Mutating a nanobody against the ribonuclease P protein

An arginine in a loop of the target stood out at this site, with several side chains of the starting nanobody gathered around it. The target was the protein component of ribonuclease P from Eubacteriales. The structures were computer predictions and each effect came from comparing modelled interfaces, so nothing here was measured.

Target sequence: MKFTTSLKKNHEFKRVYTRGKSVASSHVVLYCLKNGYNANRLGITVGSKVGNAVIRNRVRRRLKEIYRISEDMFSKGWDLVLVSRVRAGEADFKEIRSDFLQVAAKLGLVKQPGLKKEC

Starting nanobody: QVKLQESGGGLVQPGESLTLSCAVSVRDFSRYFMGWYRQAPGKQREMVASIDPEDAASYLDSVKGRFTVSRDNTKNTVKLQMNSLKPEDTAIYYCNALLVGVRGSNEYWGQGTQVTVSS

Computed backbone of the complex, before any changes:
């Protein structure tokens, strides 16, 4: 990761869930909240209904990797929470990645002109 | 327990309109991401429309401009207005409710309502 660290504390997640903007897709939900720093922070949530511990750890690793390979496209200054939906446990990597990029674009987190939706 | 009940499906001719409705039995309805999904025989279930807690809507590209999703937080209902229906819209339509929290996501499905578009 180049400019992103982890969200770790429960109150940081809760603040993003309650104050942030969000977009849902078939496999993931992405929350964002402006943080006032020249950096991003990323939290990942994988609920128990996604599967057993092996499946949940795989989904978590995939979500982290999808963000890591996309990090350079992101604007700085955001606290982000990436939440798996139940179907992410059985989805292909490219399906989850496609959903992630779509929801990030809809939230205006990608550094491309022409996107109208702001977070 | 969360219960979702769809209504408004049926058989129509191409170019006609239908309104689907979904009644949701919950107290905190305004916190849910609501969505309409459809599944045609032999195909995967796909997201047709979604509407977030802030009333922002998203659509499948092939239905943009023809379908409109809306929600009524006082009646705990979500509706899908389907105009200019085409045979390709033939499917079972499912209501979906998604609640995201600190422990992950909880997701609920209705039983579905059939929409058939034919001459």
């Amino acid at each position: 990761m180049k400019f992103t660290t982890s969200l770790k504390k429960n109150h940081e997640f809760k603040r993003v869930y309650t104050r942030g903007k969000s977009v849902a897709s078939s496999h993931v939900v992405l929350y964002c909240l402006k943080n006032g720093y020249n950096a991003n922070r990323l939290g990942i949530t994988v609920g128990s209904k996604v599967g057993n511990a092996v499946i949940r750890n795989r989904v978590r690793r995939r979500l982290k990797e999808i963000y890591r390979i996309s990090e350079d496209m992101f604007s700085k200054g955001w606290d982000l929470v990436l939440v798996s939906r139940v179907r992410a446990g059985e989805a292909d990597f490219k399906e989850i990645r496609s959903d992630f990029l779509q929801v990030a674009a809809k939230l205006g987190l990608v550094k491309q002109p022409g996107l109208k939706k702001e977070c | 327990q969360v219960k979702l009940q769809e209504s408004g499906g049926g058989l129509v001719q191409p170019g006609e309109s239908l309104t689907l409705s979904c009644a949701v039995s919950v107290r905190d309805f305004s916190r849910y991401f609501m969505g309409w999904y459809r599944q045609a025989p032999g195909k995967q279930r796909e997201m047709v429309a979604s509407i977030d807690p802030e009333d922002a809507a998203s659509y499948l590209d092939s239905v943009k401009g023809r379908f409109t999703v809306s929600r009524d937080n006082t009646k705990n209902t979500v509706k899908l207005q389907m105009n200019s229906l085409k045979p390709e819209d033939t499917a079972i339509y499912y209501c979906n409710a998604l609640l995201v929290g600190v422990r992950g996501s909880n997701e609920y499905w209705g039983q579905g309502t059939q929409v058939t578009v034919s001459s």

Numbering is sequential along each chain, with no antibody scheme. That arginine, Arg85, was hydrogen bonded to the binder's Tyr37 and Asn96, formed a salt bridge with Glu107 and lay against Leu98. Nearby, the binder's Phe33 and Val100 covered a patch of the target's strands. Every mutation below was made in the nanobody, on the running best at the time.

Variant 1. With F33Q and V100Y in place, predicted binding fell. Phe33 in CDR1 had covered the target's Ser22, Ala24, Val29 and Tyr31, while Val100 in CDR3 had rested on Tyr17, Tyr31 and Val83. The variant could not be placed reliably. A polar amide and a bulky ring may both have been poor fits for this largely nonpolar patch, but their effects could not be separated.

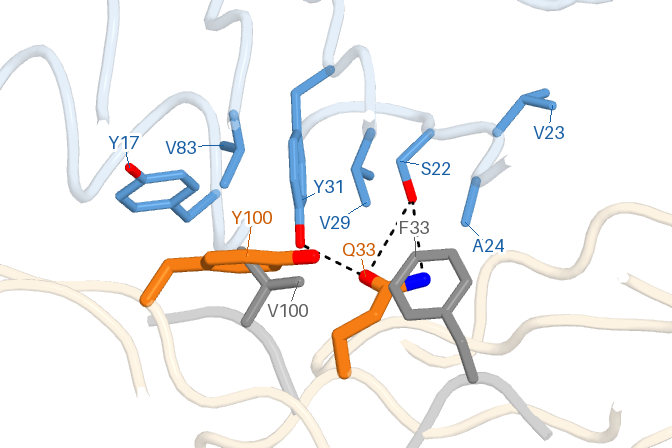
F33Q and V100Y near target Tyr17, Val29 and Tyr31, with old side chains gray, new ones orange and target residues blue. Only one of the repeated predictions is pictured each time, with dashes for its possible hydrogen bonds; the text counts only contacts that most of the models share.

Variant 2. Versus the running best, F33Y with R103Y was predicted to bind worse. Again no dependable binding arrangement emerged. Tyrosine would have added a hydroxyl to the ring lying over the target's Val29 and Tyr31, which can be costly without a hydrogen-bond partner. Arg103 in CDR3 had only grazed target Thr45 and Gly47, though its replacement could also have contributed.

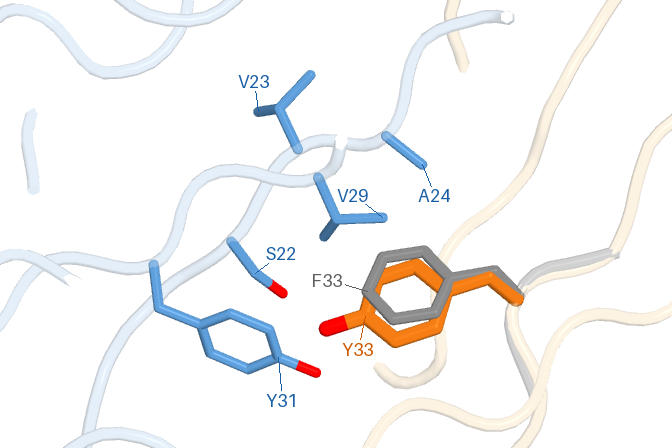
F33Y, laid onto the earlier design's pose, beside target Ser22, Ala24, Val29 and Tyr31.

Variant 3. When V100F and G101W were introduced, binding was expected to weaken. Val100 had fitted against the target's Tyr17, Tyr31 and Val83, with Gly101 just brushing Tyr17. The new complex was too uncertain to read contacts from. Adjacent large rings may have crowded this part of CDR3.

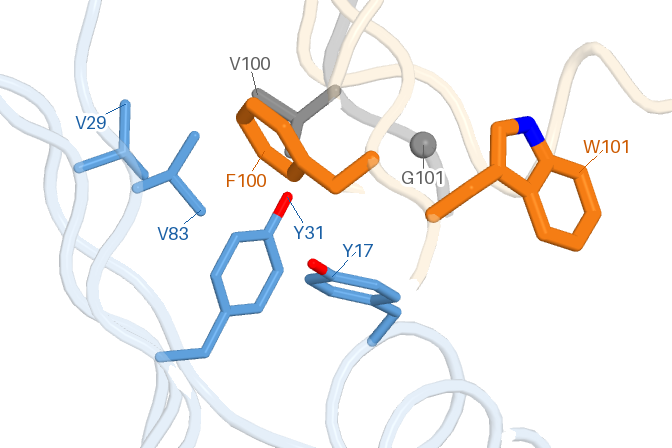
V100F and G101W with target Tyr17, Tyr31 and Val83.

Variant 4. Carrying E54R and G104D, the binder outperformed the running best in the prediction. Glu54 in CDR2 had lacked a stable partner, whereas arginine reached the backbone of target Thr18 and lay against Arg19. Gly104 had only skimmed the target, but aspartate settled onto Gly47 and Ser48, hydrogen bonding to the serine's side chain and backbone. A carboxylate is a natural acceptor for such groups. The binder's Asp52 also gained a bond to target Ser22. Both mutations were carried forward.

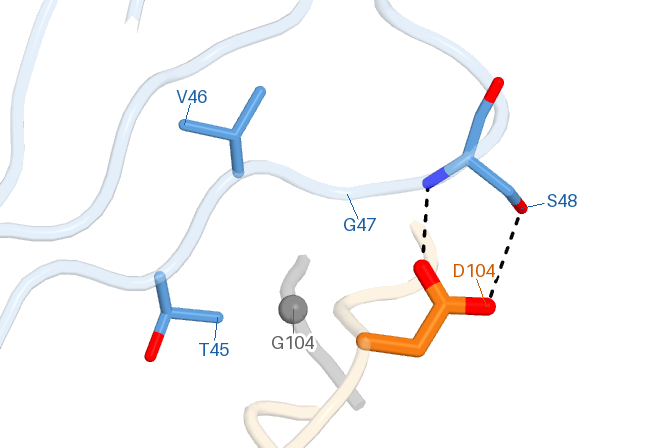
G104D beside target Gly47 and Ser48.

Variant 5. The mutations were S50N and R54G, and the modelled hold on the target was looser. Asn50 remained marginal near target Ala24, much like the serine. Gly54 gave up the contacts with Thr18 and Arg19, and the binder also lost the Asp52 bond to Ser22 and the packing of Met47 on Ala24. This whole edge seemed to have loosened, though either mutation could have caused that.

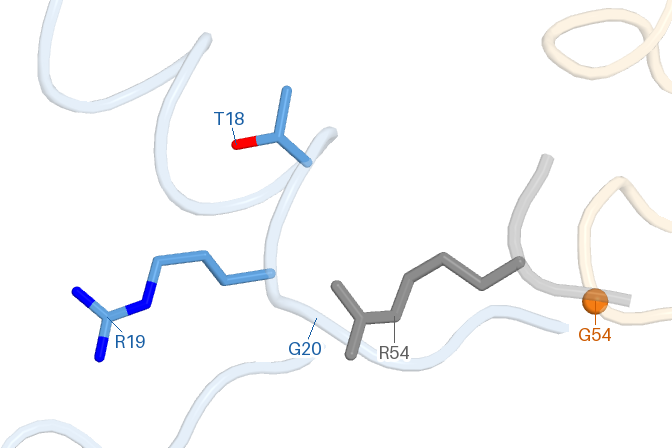
R54G near target Thr18, Arg19 and Gly20.

Variant 6. For R103Y with D104Y, the computed verdict was worse. Tyr104 leaned on the target's Ser48 and Arg56 but lacked the aspartate's hydrogen bonds to Ser48. Tyr103, replacing a lightly engaged arginine, made a main-chain bond with target Val46, and the binder's Gly101 and Ser105 gained backbone bonds too. These additions evidently did not compensate, perhaps because the small carboxylate suited Ser48 better than a ring did.

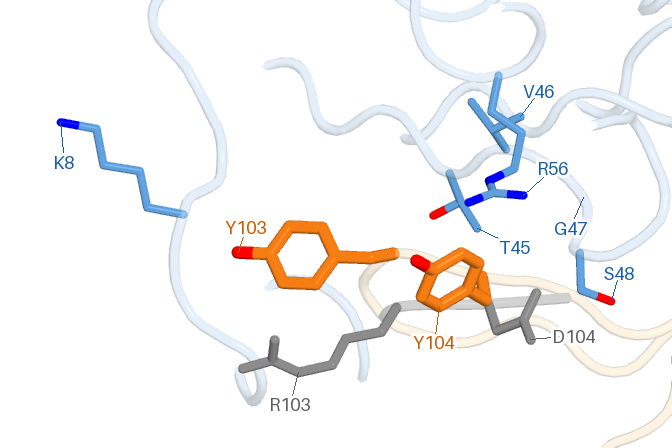
R103Y and D104Y among target Val46, Ser48 and Arg56.

Variant 7. With Y59G and N96I in place, predicted binding fell sharply. Asn96 in CDR3 had hydrogen bonded to the target's Arg85, and the backbone of Tyr59 in CDR2 to Lys106. No trustworthy pose remained. An isoleucine side chain cannot accept a bond from arginine, and glycine may have made its own stretch of chain too flexible.

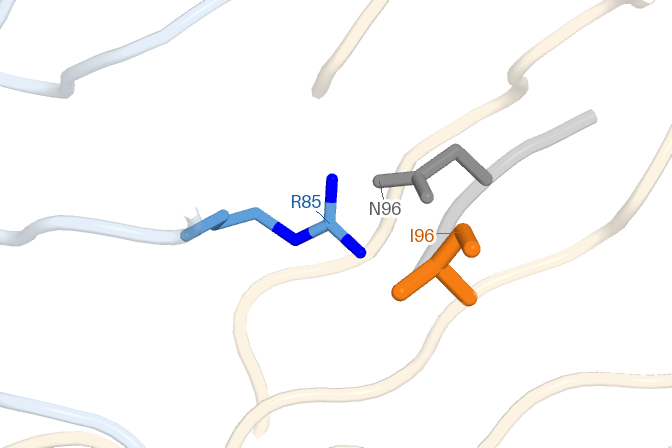
N96I next to target Arg85.

Variant 8. Versus the running best, S58F with D104S was predicted to bind far worse. Ser58 in CDR2 had made only glancing contact with target Val23 and Lys106, while Asp104 had gripped Ser48. The variant's position on the target was unresolved. Losing the carboxylate plausibly hurt, but the starting design had managed with glycine there, so that loss was probably not the whole story.

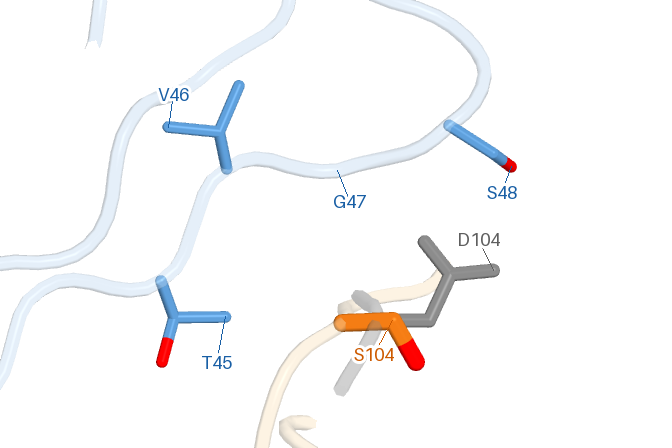
D104S by target Gly47 and Ser48.

Variant 9. When V100I and V102I were introduced, binding was expected to improve greatly. Ile100 kept the valine's contacts with target Tyr17, Tyr31 and Val83 and also reached Val29. Position 102 stayed on the target's helical Asn10 and exchanged Phe13 for Lys14. Each side chain grew by a single carbon, which probably filled space while preserving its branched, nonpolar character. The binder's Ser58 gained a bond to Lys106, although Gly101 and Glu107 lost bonds to Tyr17 and Val86, respectively. The pair became part of the running best.

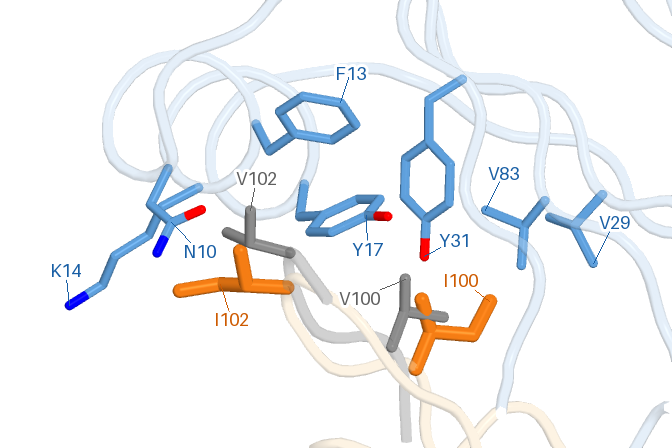
V100I and V102I against target Asn10, Lys14, Tyr17, Val29 and Tyr31.

Variant 10. Carrying I102V and R103D, the binder fell far short of the running best in the prediction. Val102 actually touched more of the target, adding Phe13 and Tyr17 to Asn10 and Lys14. Arg103 had by then been hydrogen bonded to Asn10, which aspartate scarcely reached. The contacts did not explain so large a drop. Undoing part of the previous gain and placing another acid beside Asp104 were both possible causes.

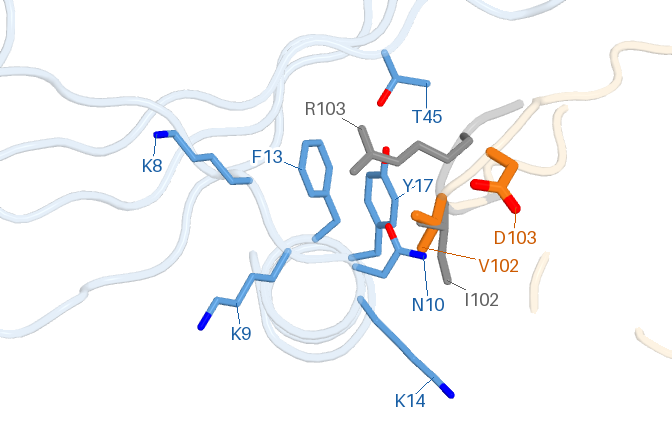
I102V and R103D near target Asn10, Phe13, Lys14 and Tyr17.

Variant 11. The mutations were L98S and I100V, and the modelled hold was much looser. Leu98 in CDR3 had lain against the target's Arg85, and Ile100 had spanned the patch from Tyr17 to Val83. The variant had no convincing pose. Since earlier designs had docked with Val100, suspicion fell mainly on the small, polar serine at 98.

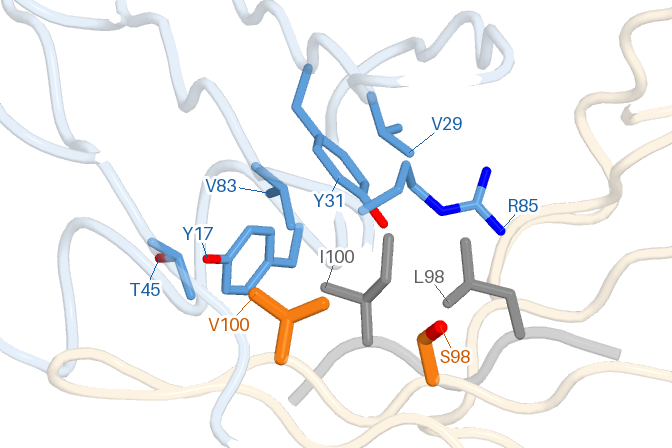
L98S and I100V with target Tyr17, Tyr31, Val83 and Arg85.

Variant 12. For F33P with S50R, the computed verdict was far worse. Proline kept only a faint touch on target Tyr31, abandoning the broad surface that phenylalanine had covered. Arg50 found a hydrogen bond to Ser22 that serine had not made, but the binder's framework residues Met47 and Arg45 lost their contacts with Ala24, Ser25 and Arg87. The new bond was probably poor payment for so much packing.

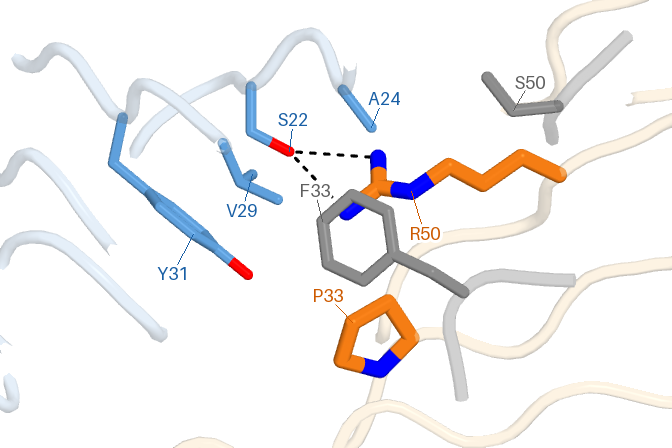
F33P and S50R over target Ser22, Ala24, Val29 and Tyr31.

Variant 13. With D52P and R54L in place, predicted binding stayed about level. Proline dropped the hydrogen bond to target Ser22, and leucine dropped the arginine's bonds to the backbone of Thr18, Arg19 and Gly20. The binder's Ser58 lost its bond to Lys106 as well. However, its Asp55 moved onto Lys21 and bonded to the Ser22 backbone, suggesting that CDR2 had more than one workable arrangement. The running best was unchanged.

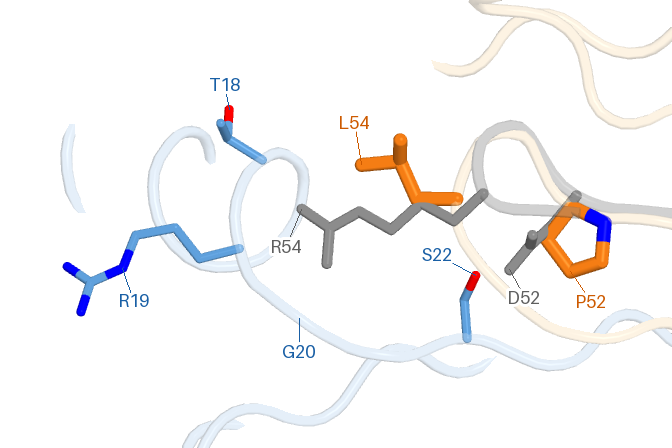
D52P and R54L near target Thr18, Arg19, Gly20 and Ser22.

Variant 14. Versus the running best, G101R alone was predicted to bind better. Glycine had brushed the target's Tyr17, and arginine merely brushed Tyr17 and Thr45. Some way off, the binder's Tyr59 regained its backbone bond to Lys106. Local contacts offered no clear explanation, though replacing glycine may have steadied CDR3. Arg101 was kept.

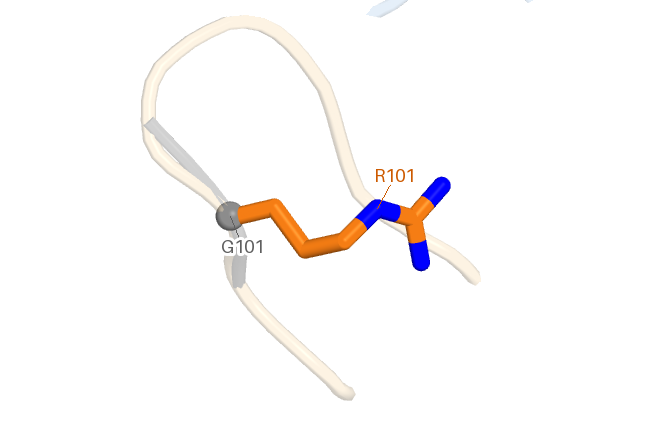
G101R, with no target residue close enough to be drawn.

Variant 15. When R103G and S105I were introduced, binding was expected to improve. Gly103 surrendered the arginine's hydrogen bonds to target Lys8 and Asn10 and its packing on Phe13. Ile105, however, lay against Arg85, where serine had only skirted Gly47 and Ser84. The binder's Ile102 also reached Tyr17, while Ser58 lost its bond to Lys106. Nonpolar contact with Arg85 may have outweighed the losses, or glycine may have let the loop settle. Both were carried forward.

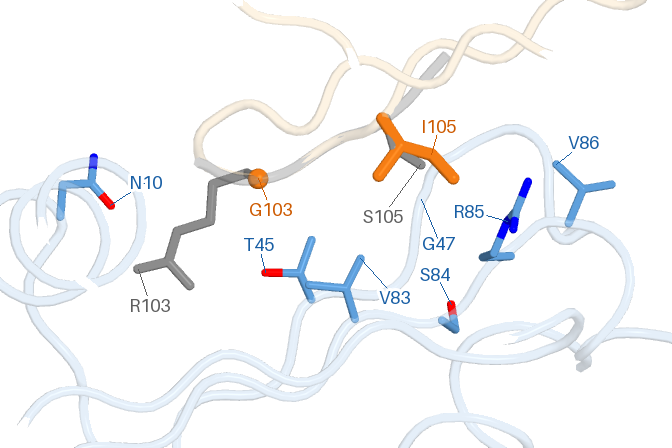
R103G and S105I with target Asn10, Thr45, Ser84 and Arg85.

Variant 16. Carrying D104T and I105L, the binder underperformed the running best in the prediction. Threonine held none of the aspartate's contacts with target Gly47 and Ser48. Leucine hovered near Lys49, Val83, Ser84 and Arg85 without packing firmly as isoleucine had. Charge at 104 and branching at 105 could each have mattered, since both attachments weakened together.

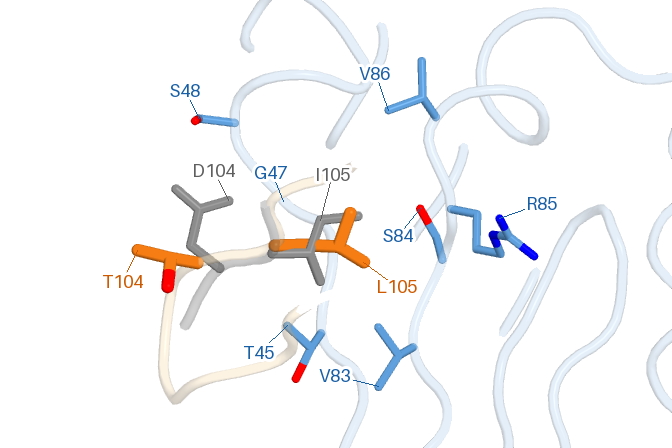
D104T and I105L near target Gly47, Ser48 and Arg85.

Variant 17. The mutations were I102Y and G103M, and the modelled hold was looser. Tyr102 stayed on target Asn10, added Phe13 and hydrogen bonded to Lys8 and Thr45, but left Lys14 and Tyr17. Met103 was as peripheral to Thr45 and Val46 as glycine had been. The compact isoleucine may have matched the helix better, or methionine may have restricted the loop.

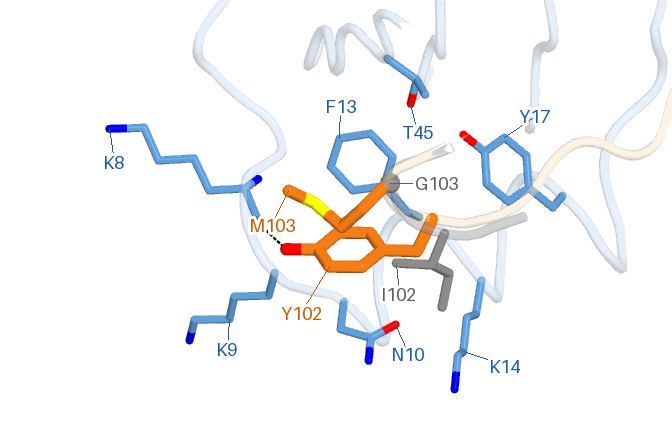
I102Y and G103M among target Lys8, Asn10, Phe13, Lys14 and Tyr17.

Variant 18. For L98T alone, the computed verdict was far worse. Threonine exchanged leucine's packing on the target's Arg85 for a hydrogen bond to it. The binder's Ile105 and Glu107 even gained contacts around Val83, Arg85 and Val86. This isolated mutation suggested that position 98 needed nonpolar bulk, consistent with the earlier serine. Arginine has a hydrocarbon stem and a flat head to pack against, and Arg85 already had polar partners.

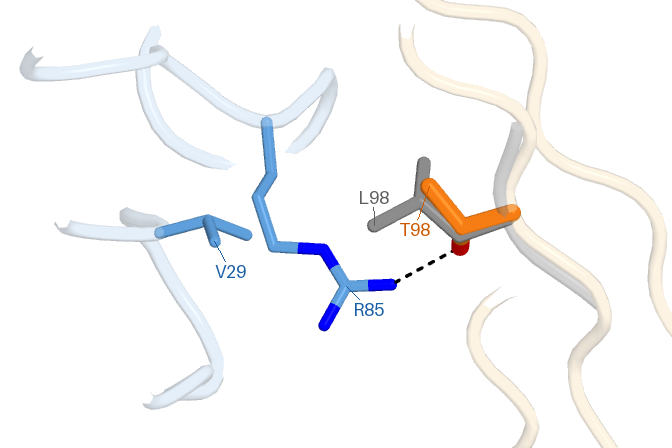
L98T beside target Val29 and Arg85.

Variant 19. With S58F and I100S in place, predicted binding fell steeply. Phe58 packed against target Val23 and Lys106, which serine had only approached. Ser100 stayed against Tyr17 and Tyr31 and hydrogen bonded to the latter, but no longer reached Val29 or Val83. The binder's Phe33 also slipped off Val29 and Tyr31, and small gains elsewhere did not make up for it. The central patch was probably left underfilled, though Phe58 could have shared the blame.

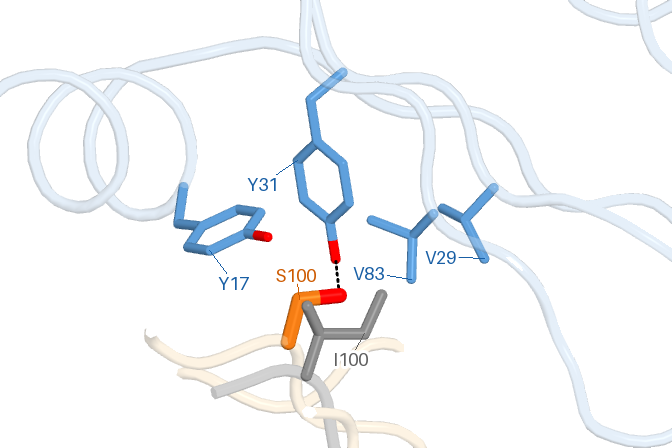
I100S facing target Tyr17, Val29, Tyr31 and Val83.

The overall best was variant 15, which carried E54R, V100I, G101R, V102I, R103G, G104D and S105I. It had a confidently modelled interface and was predicted to bind far better than the starting nanobody.

Final nanobody: QVKLQESGGGLVQPGESLTLSCAVSVRDFSRYFMGWYRQAPGKQREMVASIDPRDAASYLDSVKGRFTVSRDNTKNTVKLQMNSLKPEDTAIYYCNALLIRIGDINEYWGQGTQVTVSS

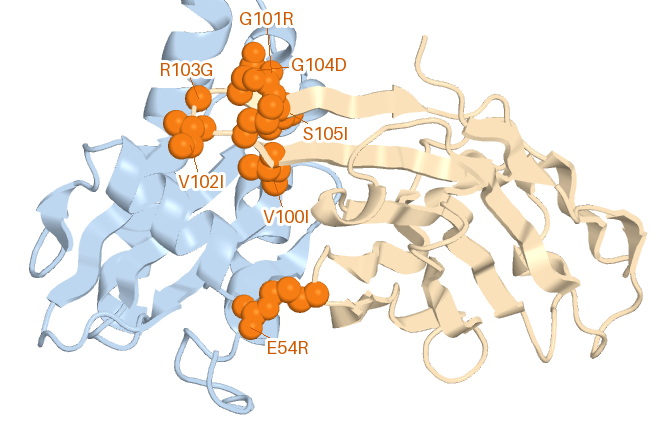
The final complex, with the target pale blue, the binder pale orange and side chains that differ from the start as orange spheres.

So what did this target want? The predictions favored surrounding its Arg85 with both kinds of chemistry: polar partners at binder positions 37, 96 and 107, and nonpolar side chains at 98 and 105. Leu98 had the most direct support. On the target patch around Tyr17, Val29, Tyr31 and Val83, they favored phenylalanine at 33 and isoleucine at 100, with another isoleucine at 102 against the neighboring helix. At the target's Ser48, they favored aspartate at 104. Most of these preferences rested on paired mutations or on residues never varied, so individual credit remained uncertain.

Arginine at 101 helped in the models for unclear reasons, position 103 could do without a side chain, and CDR2 tolerated an alternative at 52 and 54. The predictions argued against small polar residues at 98 or 100, aromatic rings at 100 or 102, and giving up Phe33 or Asp104. Above all, they disfavored trading well-fitted nonpolar packing for an extra hydrogen bond.